The starting design is a 63-residue minibinder directed at a transglycosylase from Alphaproteobacteria.

Target: MPPITRRSAIALMLAAAGCGRNSAEASPQPALYPGETPEMRGLVRKYAAVHGIPESLLHRVIQRESDYRANLRAGPYYGLMQILPATAREMGFRGNPNELLDAETNLIYAGRYLRGAWLVSGGDEAAAVMWYARGYYYEAKRLGLLEETGVGG

Starting design: MIEEIKRLIKEGKYAEAMELFKELARATGHPYFAEIDLDPEDEDEVDVFLFMFEFLLEEIEKQ

Co-folded model of the target and the binder:
């Protein structure tokens, strides 16, 4: 089933307008997912907005990578979004890798990486999830998006 | 169609596998993957294709 909206709308910040359209329903919150807390939901909403990515996309990656377990270590991967420390450093992270087990720290840097996957995907959420999981340096280079994504340099 | 793609992959016929994969992606509601052109003779791009194929299989199973 194709998604009805692909990208953010300006309207999220102005949902109280009411007289323009009924699109304000774009903000109905699902019940918390298994493993999600109200605090985590707040962080996901915050960082989806900070990074300019769909809330649904960020949830999907988190569910796929850690199922909301911020303290997860799996091989070389850290935390909520299972980011490699080298990737986090490419996104500007300067701390010790174990700091990536903090949910908010992870969302800052891994969320930035997901923004790049989102750009490479052209607004297709499944493609963005795929690129996040695989790595997208080659595709970003091919599309001329290396500067915008920050990968490779 | 899935089993034929798997067979082509096992036989090293990546160009044919990639073309059939694009048909699968279109037929299953993931046309964006059909827009990605990968060189079947480049090992790194074949790795991207293989990852993308497994990813699409997961997506189909959710449907």
């Amino acid at each position: 089933m194709p998604p009805i909206t692909r990208r953010s709308a300006i309207a999220l910040m102005l949902a109280a307008a009411g007289c323009g359209r009924n699109s304000a329903e774009a903000s109905p919150q699902p019940a918390l997912y298994p493993g999600e807390t109200p605090e985590m939901r707040g962080l996901v909403r915050k960082y989806a907005a900070v990074h300019g990515i769909p809330e649904s996309l960020l949830h999907r990656v988190i569910q796929r990578e850690s199922d909301y377990r911020a303290n997860l270590r799996a091989g070389p991967y850290y935390g909520l979004m299972q980011i490699l420390p080298a990737t986090a450093r490419e996104m500007g992270f300067r701390g010790n890798p174990n700091e990536l087990l903090d949910a908010e720290t992870n969302l800052i840097y891994a969320g930035r990486y997901l923004r790049g996957a989102w750009l490479v995907s052209g607004g297709d959420e499944a493609a963005a999830v795929m690129w996040y999981a695989r790595g997208y340096y080659y595709e970003a280079k091919r599309l001329g998006l290396l500067e915008e994504t920050g990968v490779g340099g | 169609m899935i089993e034929e793609i798997k067979r082509l992959i096992k036989e090293g016929k990546y160009a044919e596998a990639m073309e059939l994969f694009k048909e699968l992606a279109r037929a299953t509601g993931h046309p964006y993957f059909a827009e990605i052109d990968l060189d079947p003779e480049d090992e790194d791009e074949v790795d991207v294709f293989l990852f993308m194929f497994e990813f699409l299989l997961e997506e189909i199973e959710k449907q």

All structures, and every gain, loss or tie described here, are computed rather than measured.

The binder engages mainly through its third and fourth helices. Its Y32, F33, I36, V48, F51, M52 and F55 cover a largely nonpolar target patch around A126, A127, M130 and W131. At one edge, binder E58 and E59 form salt bridges with target R64 and R60, and binder E45 hydrogen-bonds to target Y138 elsewhere on the rim. Each candidate is made from, and compared with, the template, meaning the best design so far.

## Candidate 1

I36M+D47E+V48T alters two binder residues resting on target W131 and one, D47, grazing target R134. The set is a large predicted gain for binding and becomes the template. M36 and T48 keep the W131 contact, while T48 adds a hydrogen bond to R134 and binder D44 gains a salt bridge to it. Threonine resembles valine in shape but carries a hydroxyl, which plausibly suits a site between a ring and a charge, though no mutation is isolated.

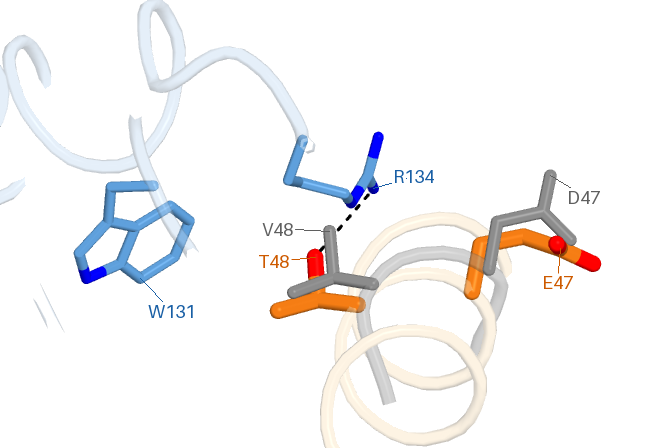
V48T and D47E near target W131 and R134, with old side chains gray, new ones orange and target residues blue. Throughout, dashed lines are the polar contacts of just the one model drawn; the discussion ignores those that don't recur across predictions.

## Candidate 2

D44A+M52R+F55L replaces the acid paired with target R134 and two hydrophobic residues touching target M130. Against the template, it is computed to be far worse. No reliable complex emerges; lost charge pairing, a charge beside M130 and a smaller residue at 55 could each contribute.

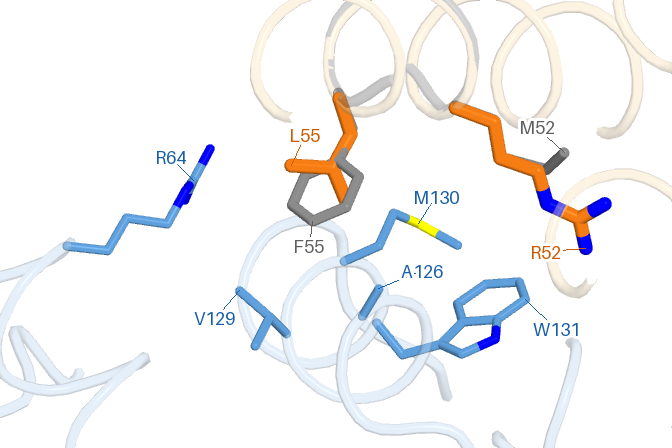
F55L and M52R overlaid on the earlier pose, near target R64, V129 and M130.

## Candidate 3

D44N+T48E+F51Y changes three neighbors of target R134, of which F51 also lies against M130 and A133. The binder is expected to attach much less firmly. Its placement becomes uncertain, perhaps because D44 loses its charge or because new polar groups intrude on close packing.

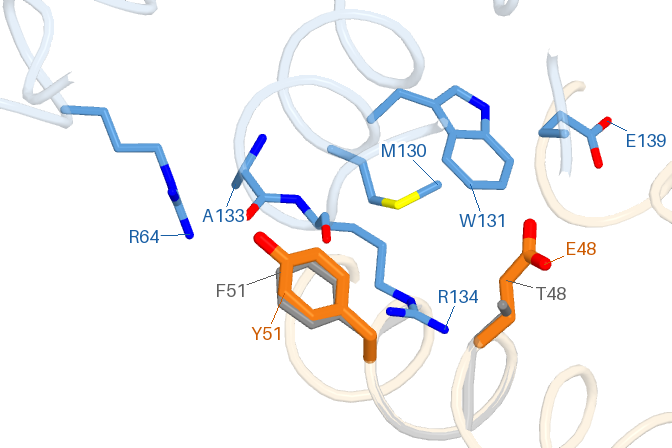
F51Y and T48E overlaid on the earlier pose, near target M130, W131 and R134.

## Candidate 4

Y32K removes a ring that covers target S121, D124 and A127 and, in the template, hydrogen-bonds to W131. In the model, this mutant looks like a big step backward. Lysine retains only the D124 contact, suggesting that a complementary charge cannot replace tyrosine's broad face and hydroxyl.

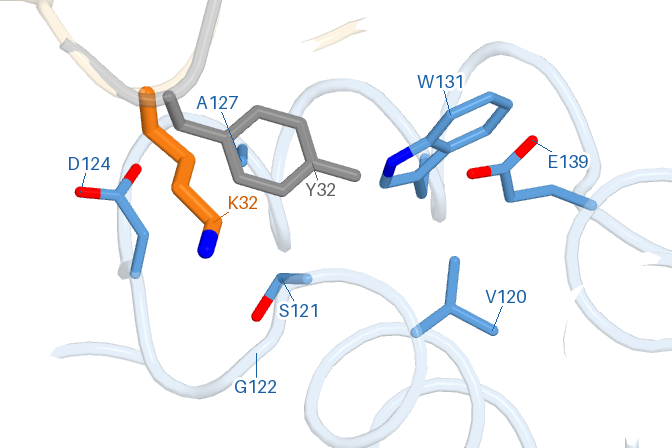
Y32K among target S121, D124, A127 and W131.

## Candidate 5

F55T affects a ring seated among target R64, A126, V129 and M130. It seems to diminish predicted affinity sharply. The binder finds no dependable orientation, probably because threonine is too short and polar to fill this site.

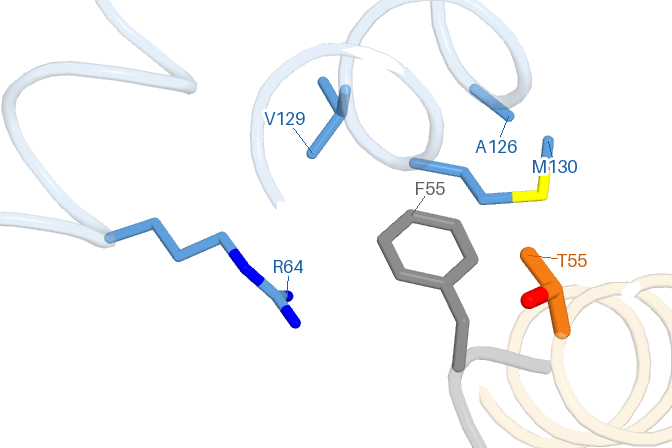
F55T beside target R64, A126, V129 and M130.

## Candidate 6

H30I+F33I+T48M changes a slight contact with target A126, a ring against A126, A127 and M130, and the hydroxyl bonded to R134. As modeled, it appears to impair binding severely. No arrangement is well supported, and losing either the ring or the hydroxyl might be responsible.

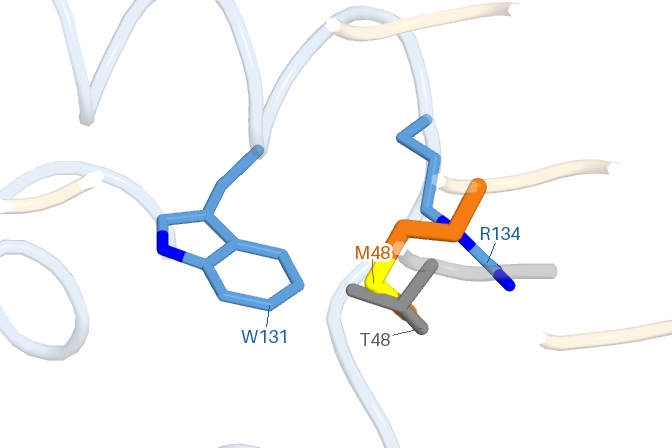
T48M near target W131 and R134.

## Candidate 7

M52A shortens a side chain lying against target M130. It is predicted to be roughly binding-neutral, and the template stays. Alanine only brushes M130. Binder E47, F55 and E59 gain contacts, while the F33–M130, M36–W131 and D44–R134 binder–target pairings lapse. The methionine thus seems dispensable.

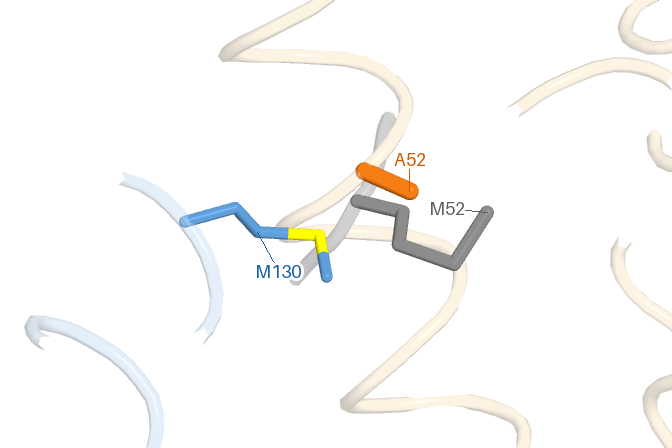
M52A beside target M130.

## Candidate 8

Y32L+F33M+D44G+E59K replaces both helix 3 rings on the nonpolar patch and the acids paired with target R134 and R60. The computed result is far worse than the template. No trustworthy geometry remains to interpret, although K59 would be expected to repel R60.

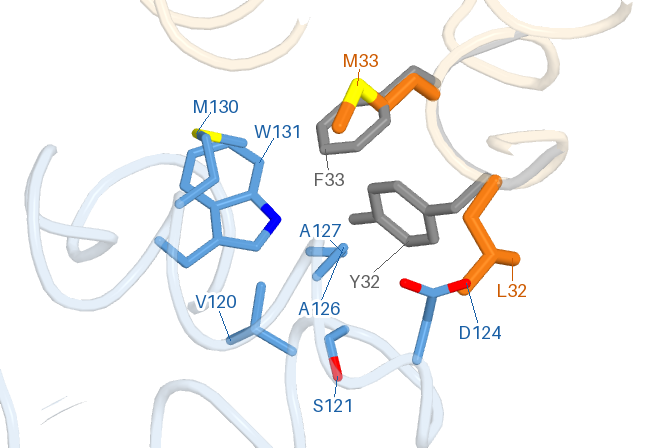
Y32L and F33M overlaid on the earlier pose, near target A127, M130 and W131.

## Candidate 9

D44P+E47N+E59D alters the salt-bridge partners of target R134 and R60, plus E47, which skims R134. The binder should, by prediction, hold much less firmly. D59 still pairs with R60, but P44 forms no salt bridge and leaves target Y138, and binder T48 comes off W131. Weaker anchoring around R134 is a likely cause.

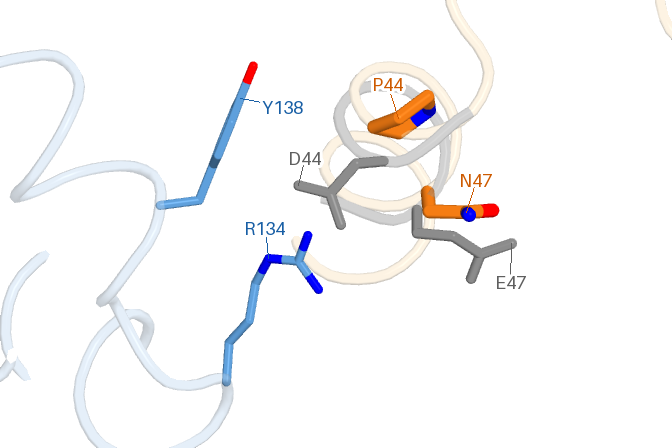
D44P and E47N near target R134 and Y138.

## Candidate 10

E35K+D37E+E45S+M52A combines three positions lacking steady target contacts in the template with the truncation beside target M130. This mutant looks like an improvement in the model and becomes the template. E37 now reaches target R142, while K35 and S45 make no lasting contact. Since M52A alone is neutral, the longer acid may be what helps, though it is not tested separately.

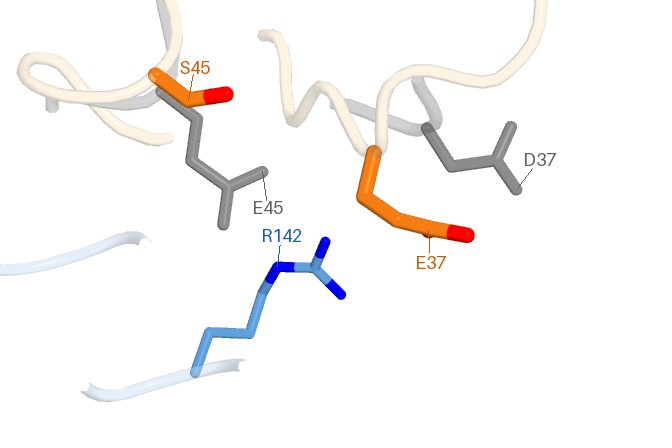
D37E and E45S, with target R142.

## Candidate 11

E37D+S45E+T48M+A52M restores three earlier residues, including those near target R142 and M130, and replaces the threonine bonded to R134. It seems to reduce predicted affinity greatly. M48 and M52 add nonpolar contact and E45 bonds to target Y138, but D37 misses R142, and binder D44 and position 48 lose their polar bonds to R134. Extra packing apparently cannot compensate.

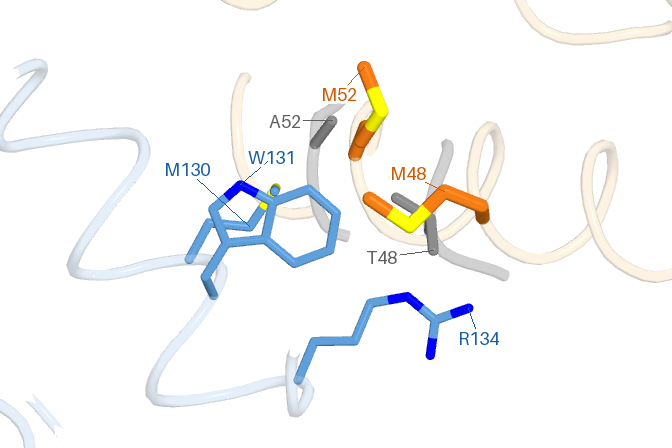
T48M and A52M near target M130, W131 and R134.

## Candidate 12

E37D+E47L+A52N changes residues adjoining target R142, R134 and M130, respectively. The modeled effect is a severe impairment of binding. The complex is unresolved; withdrawing acids from the arginines or placing an amide beside M130 may be costly.

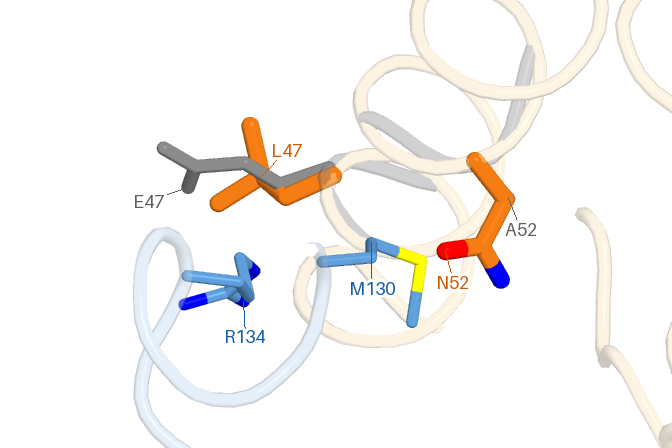
E47L and A52N overlaid on the earlier pose, near target M130 and R134.

## Candidate 13

F33R+E37T+F51M+K62E replaces two rings on the nonpolar patch, the acid at target R142 and a lysine near R60. Together they are a large predicted loss for binding. No credible pose results, so any benefit from removing the like charge near R60 is hidden.

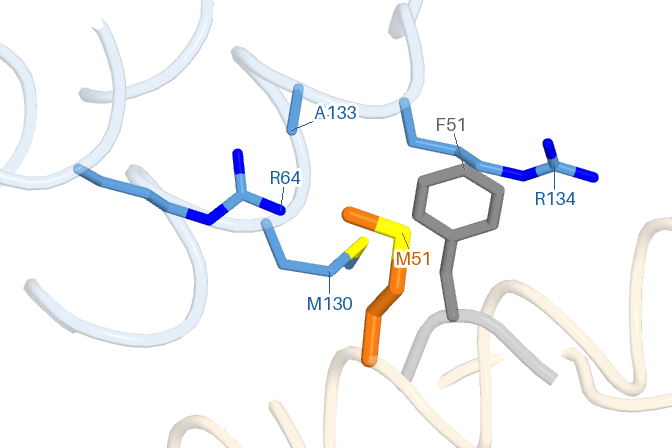
F51M near target M130, A133 and R134.

## Candidate 14

A52Y enlarges a residue in marginal contact with target M130. Relative to the template, the prediction is far worse. The binder no longer docks convincingly. With alanine and methionine both tolerated, a bulky, rigid ring probably does not fit.

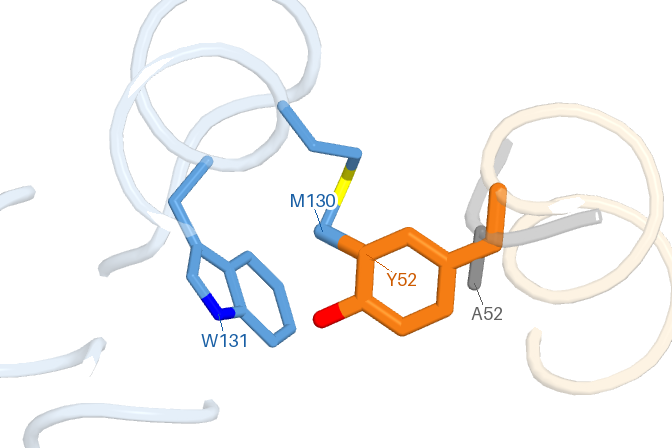
A52Y beside target M130 and W131.

## Candidate 15

H30M changes a binder loop residue with no persistent target contact. Carrying it, the binder is expected to attach more firmly, and this becomes the template. M30 only grazes target A126, but binder Y32, F33 and F55 gain contact with target W131, M130 and A126, respectively, as a few other contacts fade. The benefit may come indirectly, through better seating of these rings.

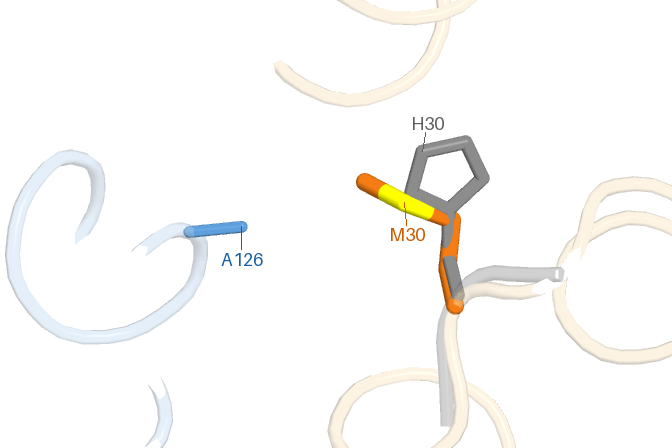
H30M near target A126, with the old binder overlaid on the new pose.

## Candidate 16

E47S+E54I+E58I removes three acids: E47 skims target R134, E54 has no stable partner, and E58 pairs with target R64. Computationally, the mutant looks like a major setback. Its position is ill-defined, plausibly because it offers less negative charge to an arginine-rich surface.

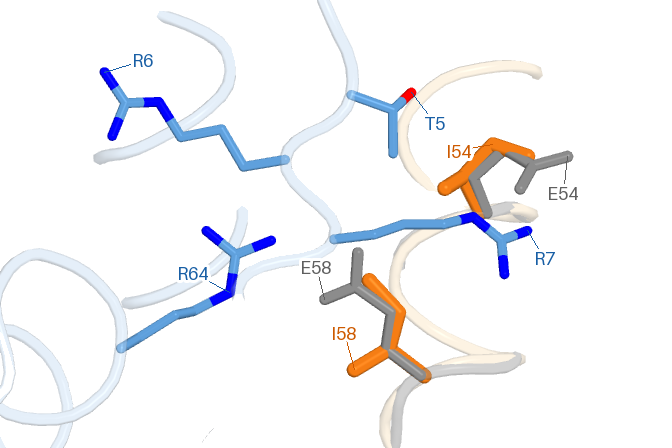
E54I and E58I overlaid on the earlier pose, near target R6, R7 and R64.

## Candidate 17

F51Y+L57A+K62S alters the ring against target M130, A133 and R134, along with two residues now outside the interface. It seems to lower predicted affinity substantially. Y51 keeps the same neighbors and binder E59 gains a salt bridge to target R64, so the contacts do not explain the decline.

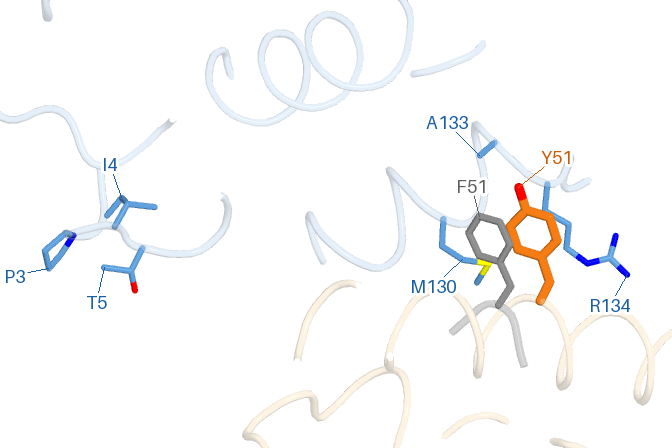
F51Y near target M130, A133 and R134.

## Candidate 18

Y32K+E37P+D44R replaces the tyrosine bonded to target W131 and the acids bridging to R142 and R134. In the model, it appears to damage binding heavily. No pose is dependable. Y32K is already harmful alone, and R44 would probably repel R134.

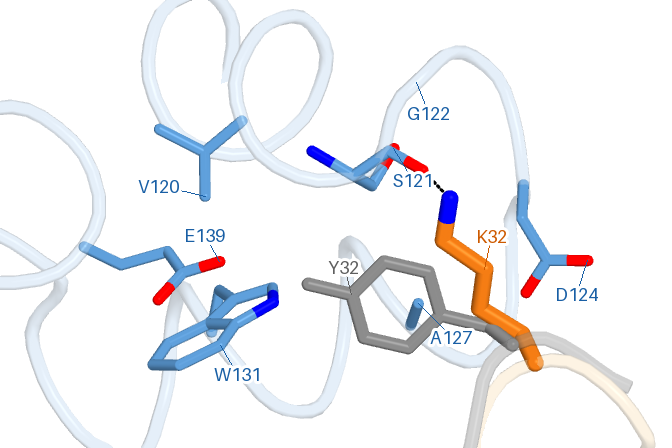
Y32K near target D124, A127 and W131.

## Final design

The best design is candidate 15, which carries H30M+E35K+I36M+D37E+E45S+D47E+V48T+M52A. It is predicted to bind far better than the starting design, with a confidently modeled interface.

Final sequence: MIEEIKRLIKEGKYAEAMELFKELARATGMPYFAKMELDPEDEDSVETFLFAFEFLLEEIEKQ

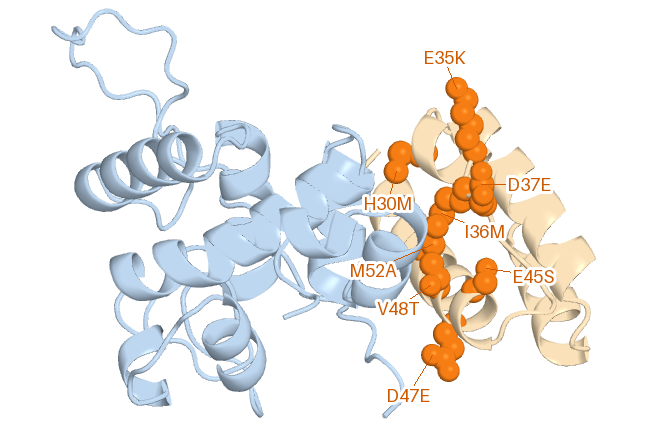
The final complex, with the target pale blue, the binder pale orange and side chains differing from the start as orange spheres.

The predictions favor an aromatic center covering the target surface from A126 to A133. Single mutations support tyrosine at binder position 32, which also hydrogen-bonds to target W131, and phenylalanine at 55. F33 and F51 complete the center, although they are changed only in combinations. Binder M36 and T48 flank W131, with the T48 hydroxyl bonding to target R134. Methionine is preferred to histidine at 30, and position 52 accepts alanine or methionine.

Around this center, the predictions favor binder acids facing target arginines: D44 with R134, E37 with R142, E58 with R64 and E59 with R60. Their individual contributions remain unseparated. The models disfavor lysine at 32, a small polar residue at 55, a bulky ring at 52, and combinations that strip the acids or trade the polar bonds to R134 for more nonpolar contact.